Interviewer: The site on this SseB family protein from Nocardioides combines exposed backbone, which needs hydrogen-bond partners, with small nonpolar side chains, which need cover. How can a 71-residue minibinder supply both?

The target is: MSENDAQAEAEAMLTQLAATIALLPQELPEGEEPAPEGTIALPVVEQDGTSYVPVFTSRESLAAAGADPDHAVEVALVQLAAGWPSDELWLAVDPASENALTLPPDVVRALPGFVGAGPNGTL

The starting binder is: NPFKPFPMPKKFQEQGFRMIRIYRMIENGADKKEIRKEMEELIKFAKKHLKKDKKASEIFKRFLEFYKSVQ

This is the structural model for those sequences.
């Protein structure tokens, strides 16, 4: 695969992710207060010294990862990315699935720039 | 403890849902009149509720540029 082909594929993937509504788990620890109105709880999972936010493209993929679909909220990924809180926090899409995708923080922060980007979703 | 609070006001979230619905209508070749109607309603919604929200406005500006490019 040429360098141009790999870049075009990555940009198409980011464009598709920028048009994605995903499920974000909201399973707070026992005794924790619910998130204030106008906020959500951003789950962070640490693995091998790296921190990830898990999101899921379906109730099935969320359940397969062991999370409760009845304690998840829908979020547009582009809006999650627009407020991304840390340069050390990664995004894990459909972790524990065959289609798992892990985005480094700088790629996550670039996601809002792919709203409507080429190959132009019009075709 | 492994959770961070994240600002996600209802009106911001709603903008995202409406943008993606319109994107999918365009992708699926829906009737242009219906797409325009949904887009006009979204513009009104964003002006009424989100014009002072910088992140919402920046994202919507890009979506509006996309919409104009496919008319």
């Amino acid at each position: 695969m040429s360098e141009n082909d790999a870049q075009a594929e990555a940009e198409a993937m980011l464009t598709q992710l920028a048009a994605t509504i995903a499920l974000l788990p909201q399973e707070l620890p026992e005794g924790e207060e619910p998130a204030p109105e106008g906020t959500i709880a951003l789950p962070v999972v640490e693995q091998d010294g790296t921190s990830y936010v898990p999101v899921f493209t379906s109730r099935e993929s969320l359940a397969a990862a062991g999370a409760d679909p009845d304690h998840a909220v829908e979020v547009a990924l582009v809006q999650l990315a627009a407020g991304w809180p840390s340069d050390e926090l990664w995004l894990a899409v459909d972790p524990a699935s065959e289609n798992a995708l892990t985005l480094p923080p700088d790629v996550v922060r670039a996601l809002p720039g792919f709203v409507g980007a080429g190959p132009n979703g019009t075709l | 403890n492994p959770f961070k609070p994240f600002p996600m006001p209802k009106k911001f979230q709603e903008q995202g849902f409406r943008m993606i619905r319109i994107y999918r209508m365009i992708e699926n070749g829906a009737d242009k009149k219906e797409i325009r109607k949904e887009m006009e309603e979204l513009i009104k919604f964003a002006k009424k509720h989100l014009k002072k929200d910088k992140k919402a406005s920046e994202i919507f500006k890009r979506f509006l540029e996309f919409y104009k490019s496919v008319q």

Designer: It starts with a strand paired against the target's backbone and two helices covering nearby surface. All structures and outcomes here are computed, not measured. Each mutant carries replacements in the best binder so far, the incumbent, and is compared with it.

Interviewer: Would adopting P9->D improve on the starting design?

Designer: Yes, an improvement is predicted, and this becomes the incumbent. Either loop residue only grazes the target, but the pose shifts: binder F6 gains a backbone hydrogen bond with target L42, while binder P2 loses one with target V44. Removing proline may let the backbone settle differently.

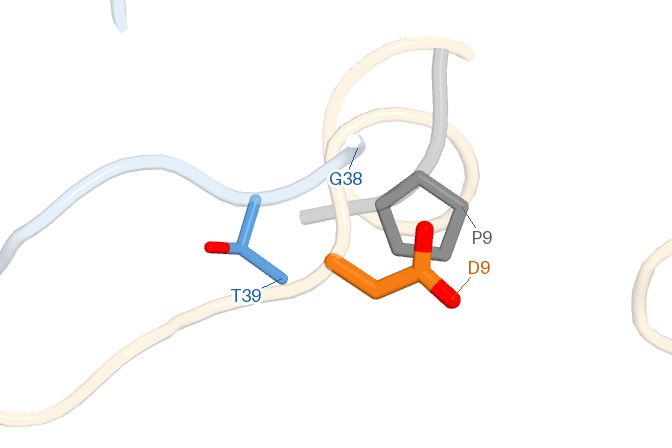
P9->D appears with the old side chain gray, the new one orange, and target G38 and T39 blue. Throughout, dashed lines are the polar contacts of just the one model drawn; only those that persist from model to model count as bonds in the text.

Interviewer: Is the mutant with F3->L, F12->L and F63->D a stronger binder?

Designer: No, it is predicted to be far weaker, with no reliable pose. The phenylalanines cover target V44, Q79 and V115, respectively. Losing that aromatic cover probably hurts, though the blame cannot be divided.

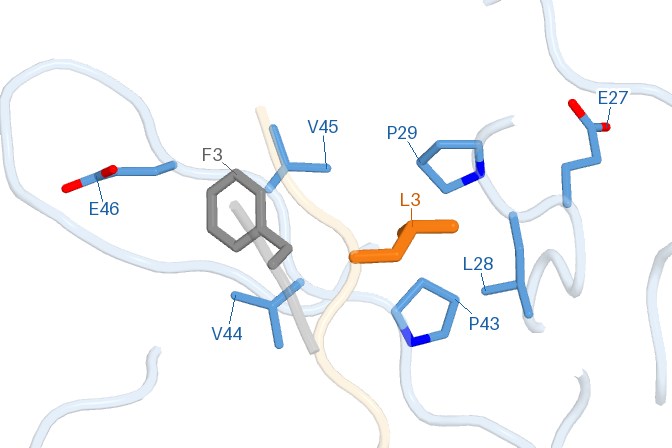
F3->L is overlaid on the earlier pose, near target P43, V44 and E46.

Interviewer: What is the binding outcome of F3->H, M8->F and G16->T?

Designer: A predicted improvement, and all three carry forward. The pose shifts again, with the strand's H3 against target L28 and A41. In the loop, F8 meets target T39, I40, V75 and Q79, whereas methionine meets L42, L80 and G83. In the first helix, T16 covers target A76 and V78. Fuller packing may explain the gain, but no replacement is isolated.

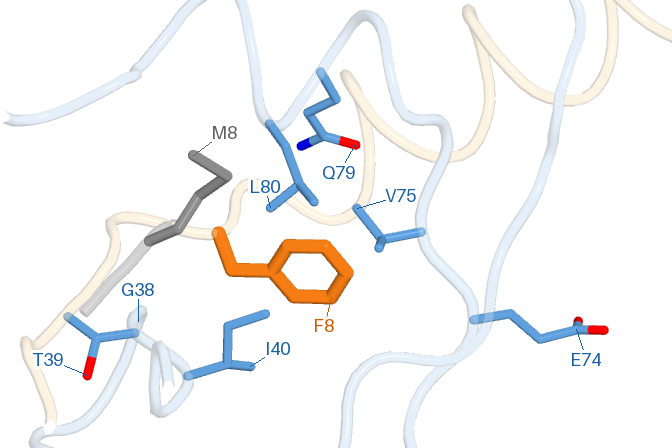
M8->F is shown with target T39, I40, V75 and Q79.

Interviewer: Briefly, how do F8->L, Q13->K and R24->K change binding?

Designer: They sharply erode predicted binding, leaving no dependable pose. The F8 ring goes, and the lysines may fail to reproduce the first helix's hydrogen bonds, from Q13 to target E74 and from R24 to target Q16 and A19.

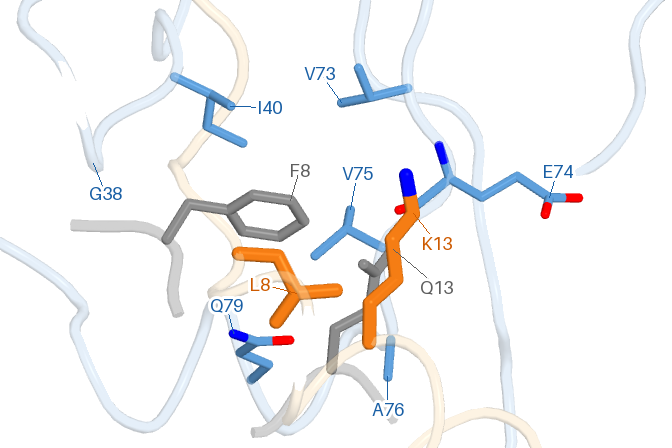
F8->L and Q13->K are overlaid on the earlier pose, near target I40, E74 and V75.

Interviewer: Does the mutant with P5->V, D9->Y and E27->Q retain, exceed or fall short of the incumbent's binding?

Designer: It falls far short in the prediction. Valine adds strand packing against target P36 and T39, but binder positions 24 and 27 lose their hydrogen bonds to target Q16, and position 9 its backbone bond to target Q79. Those losses plausibly outweigh the packing.

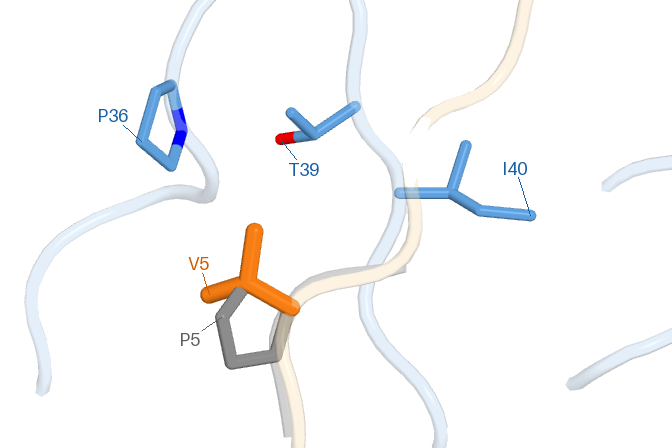
P5->V is shown with target P36, T39 and I40.

Interviewer: Would swapping the incumbent for the P7->K, D9->E and V70->G mutant help?

Designer: No, a setback is predicted. Binder positions 7 and 9 keep their contacts, and position 70 loses only a glancing touch on target N120. The contacts explain little, though glycine might loosen the third helix.

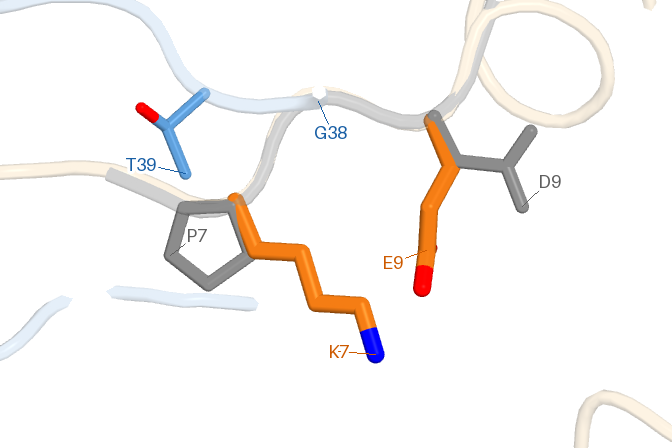
P7->K and D9->E are shown with target G38 and T39.

Interviewer: Does F63->T alone make a stronger binder?

Designer: No, a far weaker one is predicted, without a trustworthy pose. F63, in the third helix, rests against target V115. Threonine is smaller, more polar and less suited to helices, so it may undermine both that contact and the binder's fold.

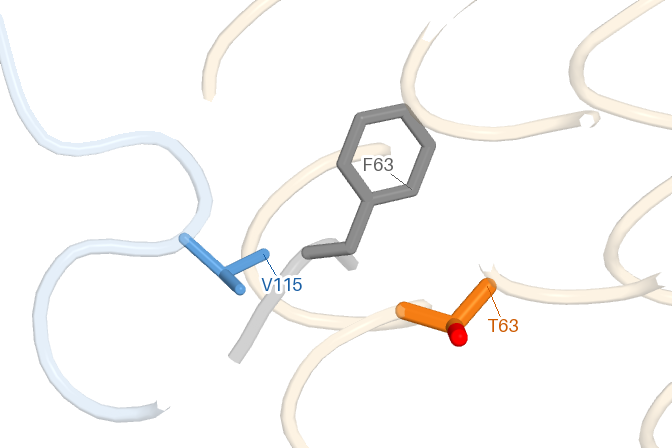
F63->T is overlaid on the earlier pose, beside target V115.

Interviewer: What comes of T16->L, Y23->W and R62->N?

Designer: A large reduction in computed binding, with no settled pose. Binder T16 and Y23 lie against small side chains, including target A76 and A19, where extra bulk may not fit. Asparagine probably cannot reach the backbone of target G113 as R62 does.

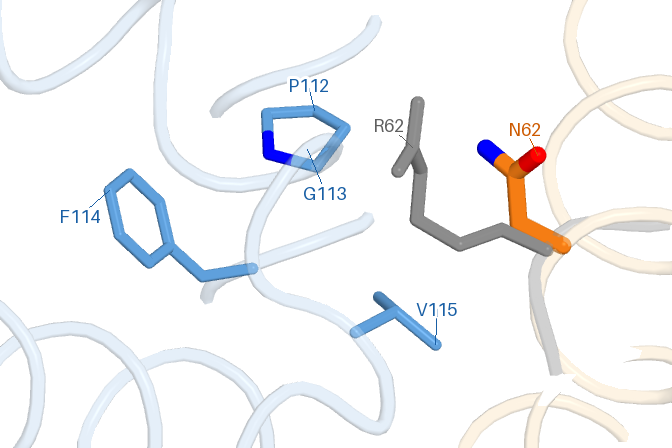
R62->N is overlaid on the earlier pose, near target G113 and V115.

Interviewer: How do P2->E, P5->A and F17->L affect binding?

Designer: They erode it severely in the model. Binder position 2 keeps its backbone bond and A5 gains contact with target T39. In the first helix, however, L17 touches target I21 without reaching E74 and V75 as phenylalanine does. Binder F8 also loses target V75, suggesting that this patch is left poorly covered.

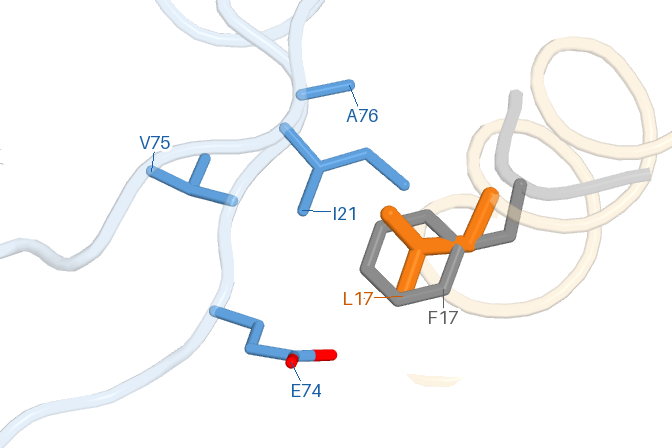
F17->L is shown with target I21, E74 and V75.

Interviewer: With H3->V, F12->Y and Q13->N, is the incumbent's binding matched, exceeded or missed?

Designer: Missed by a wide margin, as predicted, and no convincing pose emerges. Valine alters the strand's contact point with target L28 and A41, tyrosine adds a hydroxyl near target Q79 and A82, and asparagine shortens the reach toward target E74. Any could contribute.

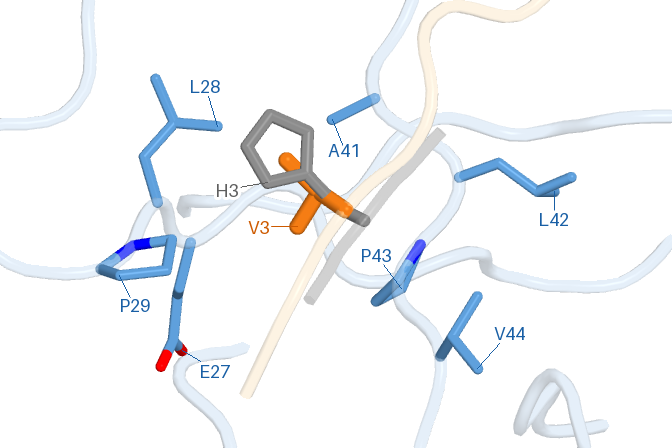
H3->V is shown with target L28, A41 and P43.

Interviewer: Would taking H3->R, P7->L and M19->F improve the design?

Designer: No, a major setback is predicted, with the pose unresolved. Arginine brings charge to a position facing nonpolar target L28 and A41. Binder P7 and M19 hardly touch the target, so their replacements might act through the binder's shape.

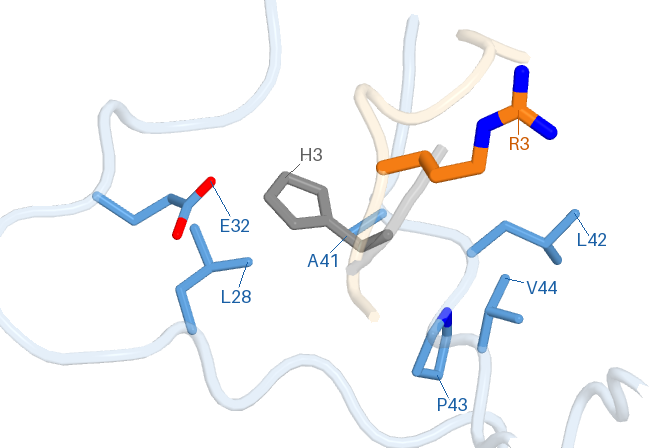
H3->R is overlaid on the earlier pose, near target L28, E32 and A41.

Interviewer: Is binding stronger with P7->L, D9->E and Q13->N?

Designer: No, it is expected to be much weaker, with no credible pose. Asparagine may again be too short to bond with the backbone of target E74, although both accompanying replacements also occur in other losing mutants.

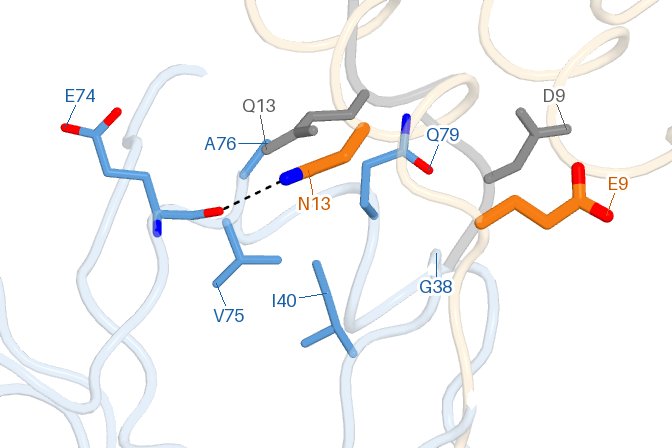
Q13->N and D9->E are shown with target E74, V75 and Q79.

Interviewer: What is the outcome of F8->L, F12->H and R62->E?

Designer: A steep drop in predicted binding. Binder L8 keeps its backbone bond but loses target T39 and V75, H12 only brushes target Q79, and E62 gives up the bond to target G113. Unlike arginine, glutamate cannot donate a hydrogen bond to a backbone carbonyl.

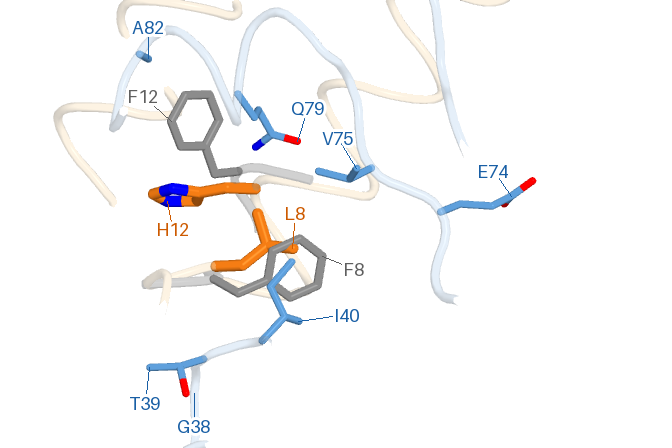
F8->L and F12->H are shown with target I40, V75, Q79 and A82.

Interviewer: What do F8->W, D9->H and V70->H do to binding?

Designer: They erode modelled binding. Tryptophan keeps phenylalanine's contacts and adds target L80, H9 keeps its backbone bond, and H70 has no lasting contact. Elsewhere, binder K4 loses packing on target V44 and L89, and binder E27 its bond to target Q16, which may outweigh the gain.

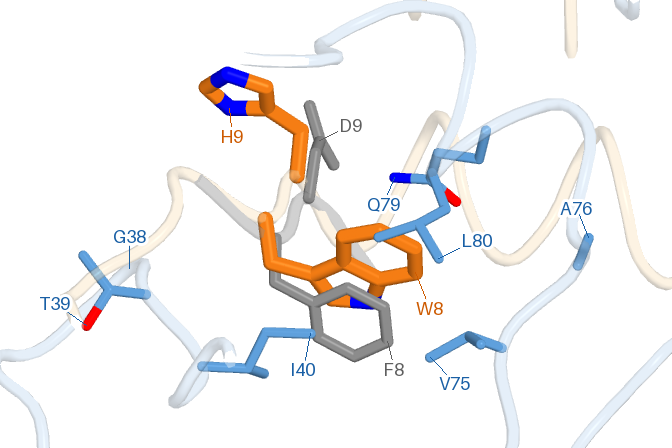
F8->W and D9->H are shown with target I40, V75, Q79 and L80.

Interviewer: Does P2->N retain, exceed or fall short of the incumbent's binding?

Designer: It roughly retains it in the prediction, so the incumbent stays. Both residues bond to target V44 through the backbone, and asparagine's added packing there seems to matter little.

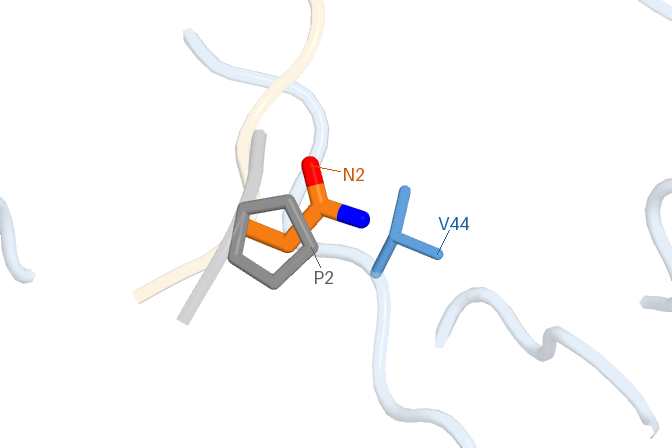
P2->N is shown with target V44.

Interviewer: Would switching to N1->G, P5->L and K55->P be an improvement?

Designer: Yes, a predicted improvement, and all three are kept. The strand's L5 packs against target P36, which proline only skims, and binder F8 gains target V73. Binder positions 1 and 55 largely let go of target P29 and A82. Leucine's packing is a plausible cause, but is not isolated.

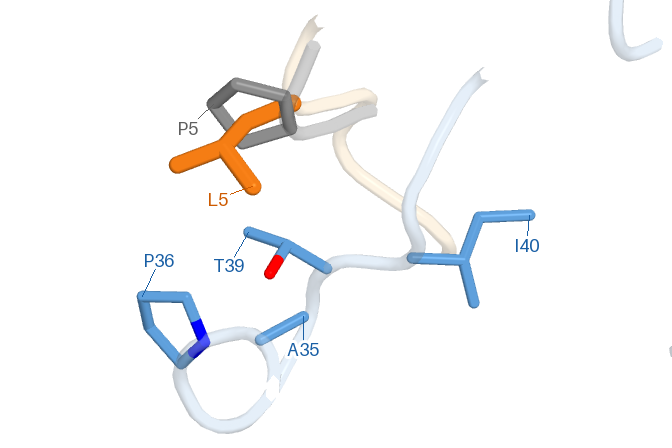
P5->L is shown with target A35, P36, T39 and I40.

Interviewer: Is the F12->M mutant stronger than this incumbent?

Designer: No, it is predicted to be weaker. The ring in the first helix covers target Q79 and A82, while methionine scarcely reaches Q79. Binder F8 and D9 also lose their contacts with that glutamine, suggesting that F12 steadies the neighbouring loop.

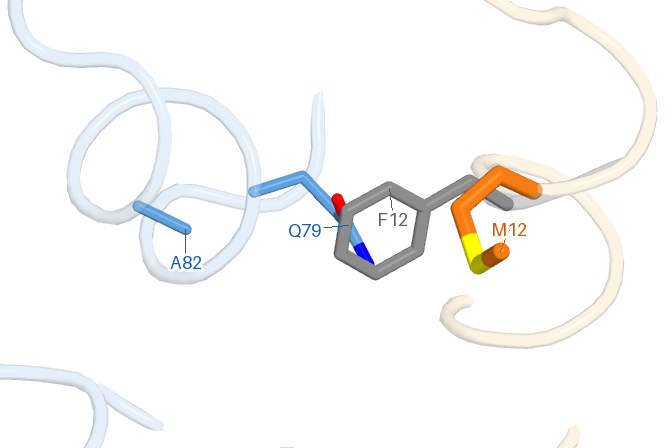
F12->M is shown with target Q79 and A82.

Interviewer: Which design is best overall?

Designer: The one carrying N1->G, F3->H, P5->L, M8->F, P9->D, G16->T and K55->P. It is predicted to bind far better than the start, with a confidently modelled interface.

Its sequence is: GPHKLFPFDKKFQEQTFRMIRIYRMIENGADKKEIRKEMEELIKFAKKHLKKDKPASEIFKRFLEFYKSVQ

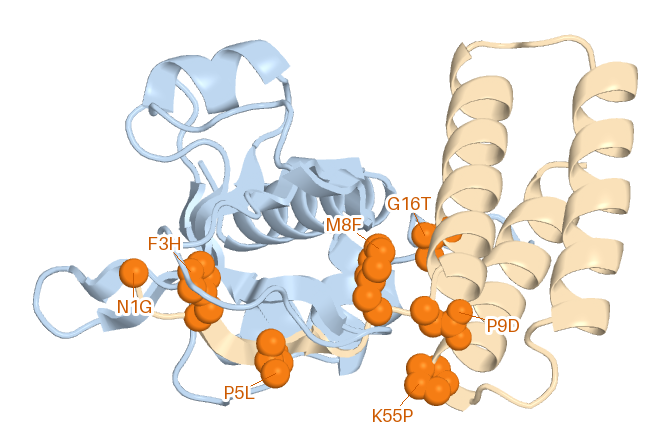
The final complex shows the target pale blue and the binder pale orange, with side chains that differ from the start as orange spheres.

Interviewer: What does this target want from a binder?

Designer: The predictions favor backbone pairing from binder positions 2, 4, 6 and 8 to target V44, L42, I40 and G38, followed by aspartate rather than proline at 9. They favor phenylalanine at binder 8 and 17 around target V75, at 12 against target Q79 and A82, and at 63 against target V115. Single replacements support the last two most directly. Binder H3, L5 and T16 supply further packing, though each arrives with other changes.

They also favor long polar side chains: binder Q13, R24 and R62 reach the backbone of target E74, A19 and G113, while binder R24 and E27 bond to target Q16. They argue against giving up the rings at 12 and 63 and, more tentatively, against leucine at 8 or 17, shortening those hydrogen-bond donors, or adding bulk at 16 and 23. An extra local contact is not expected to be enough when established ones are lost elsewhere.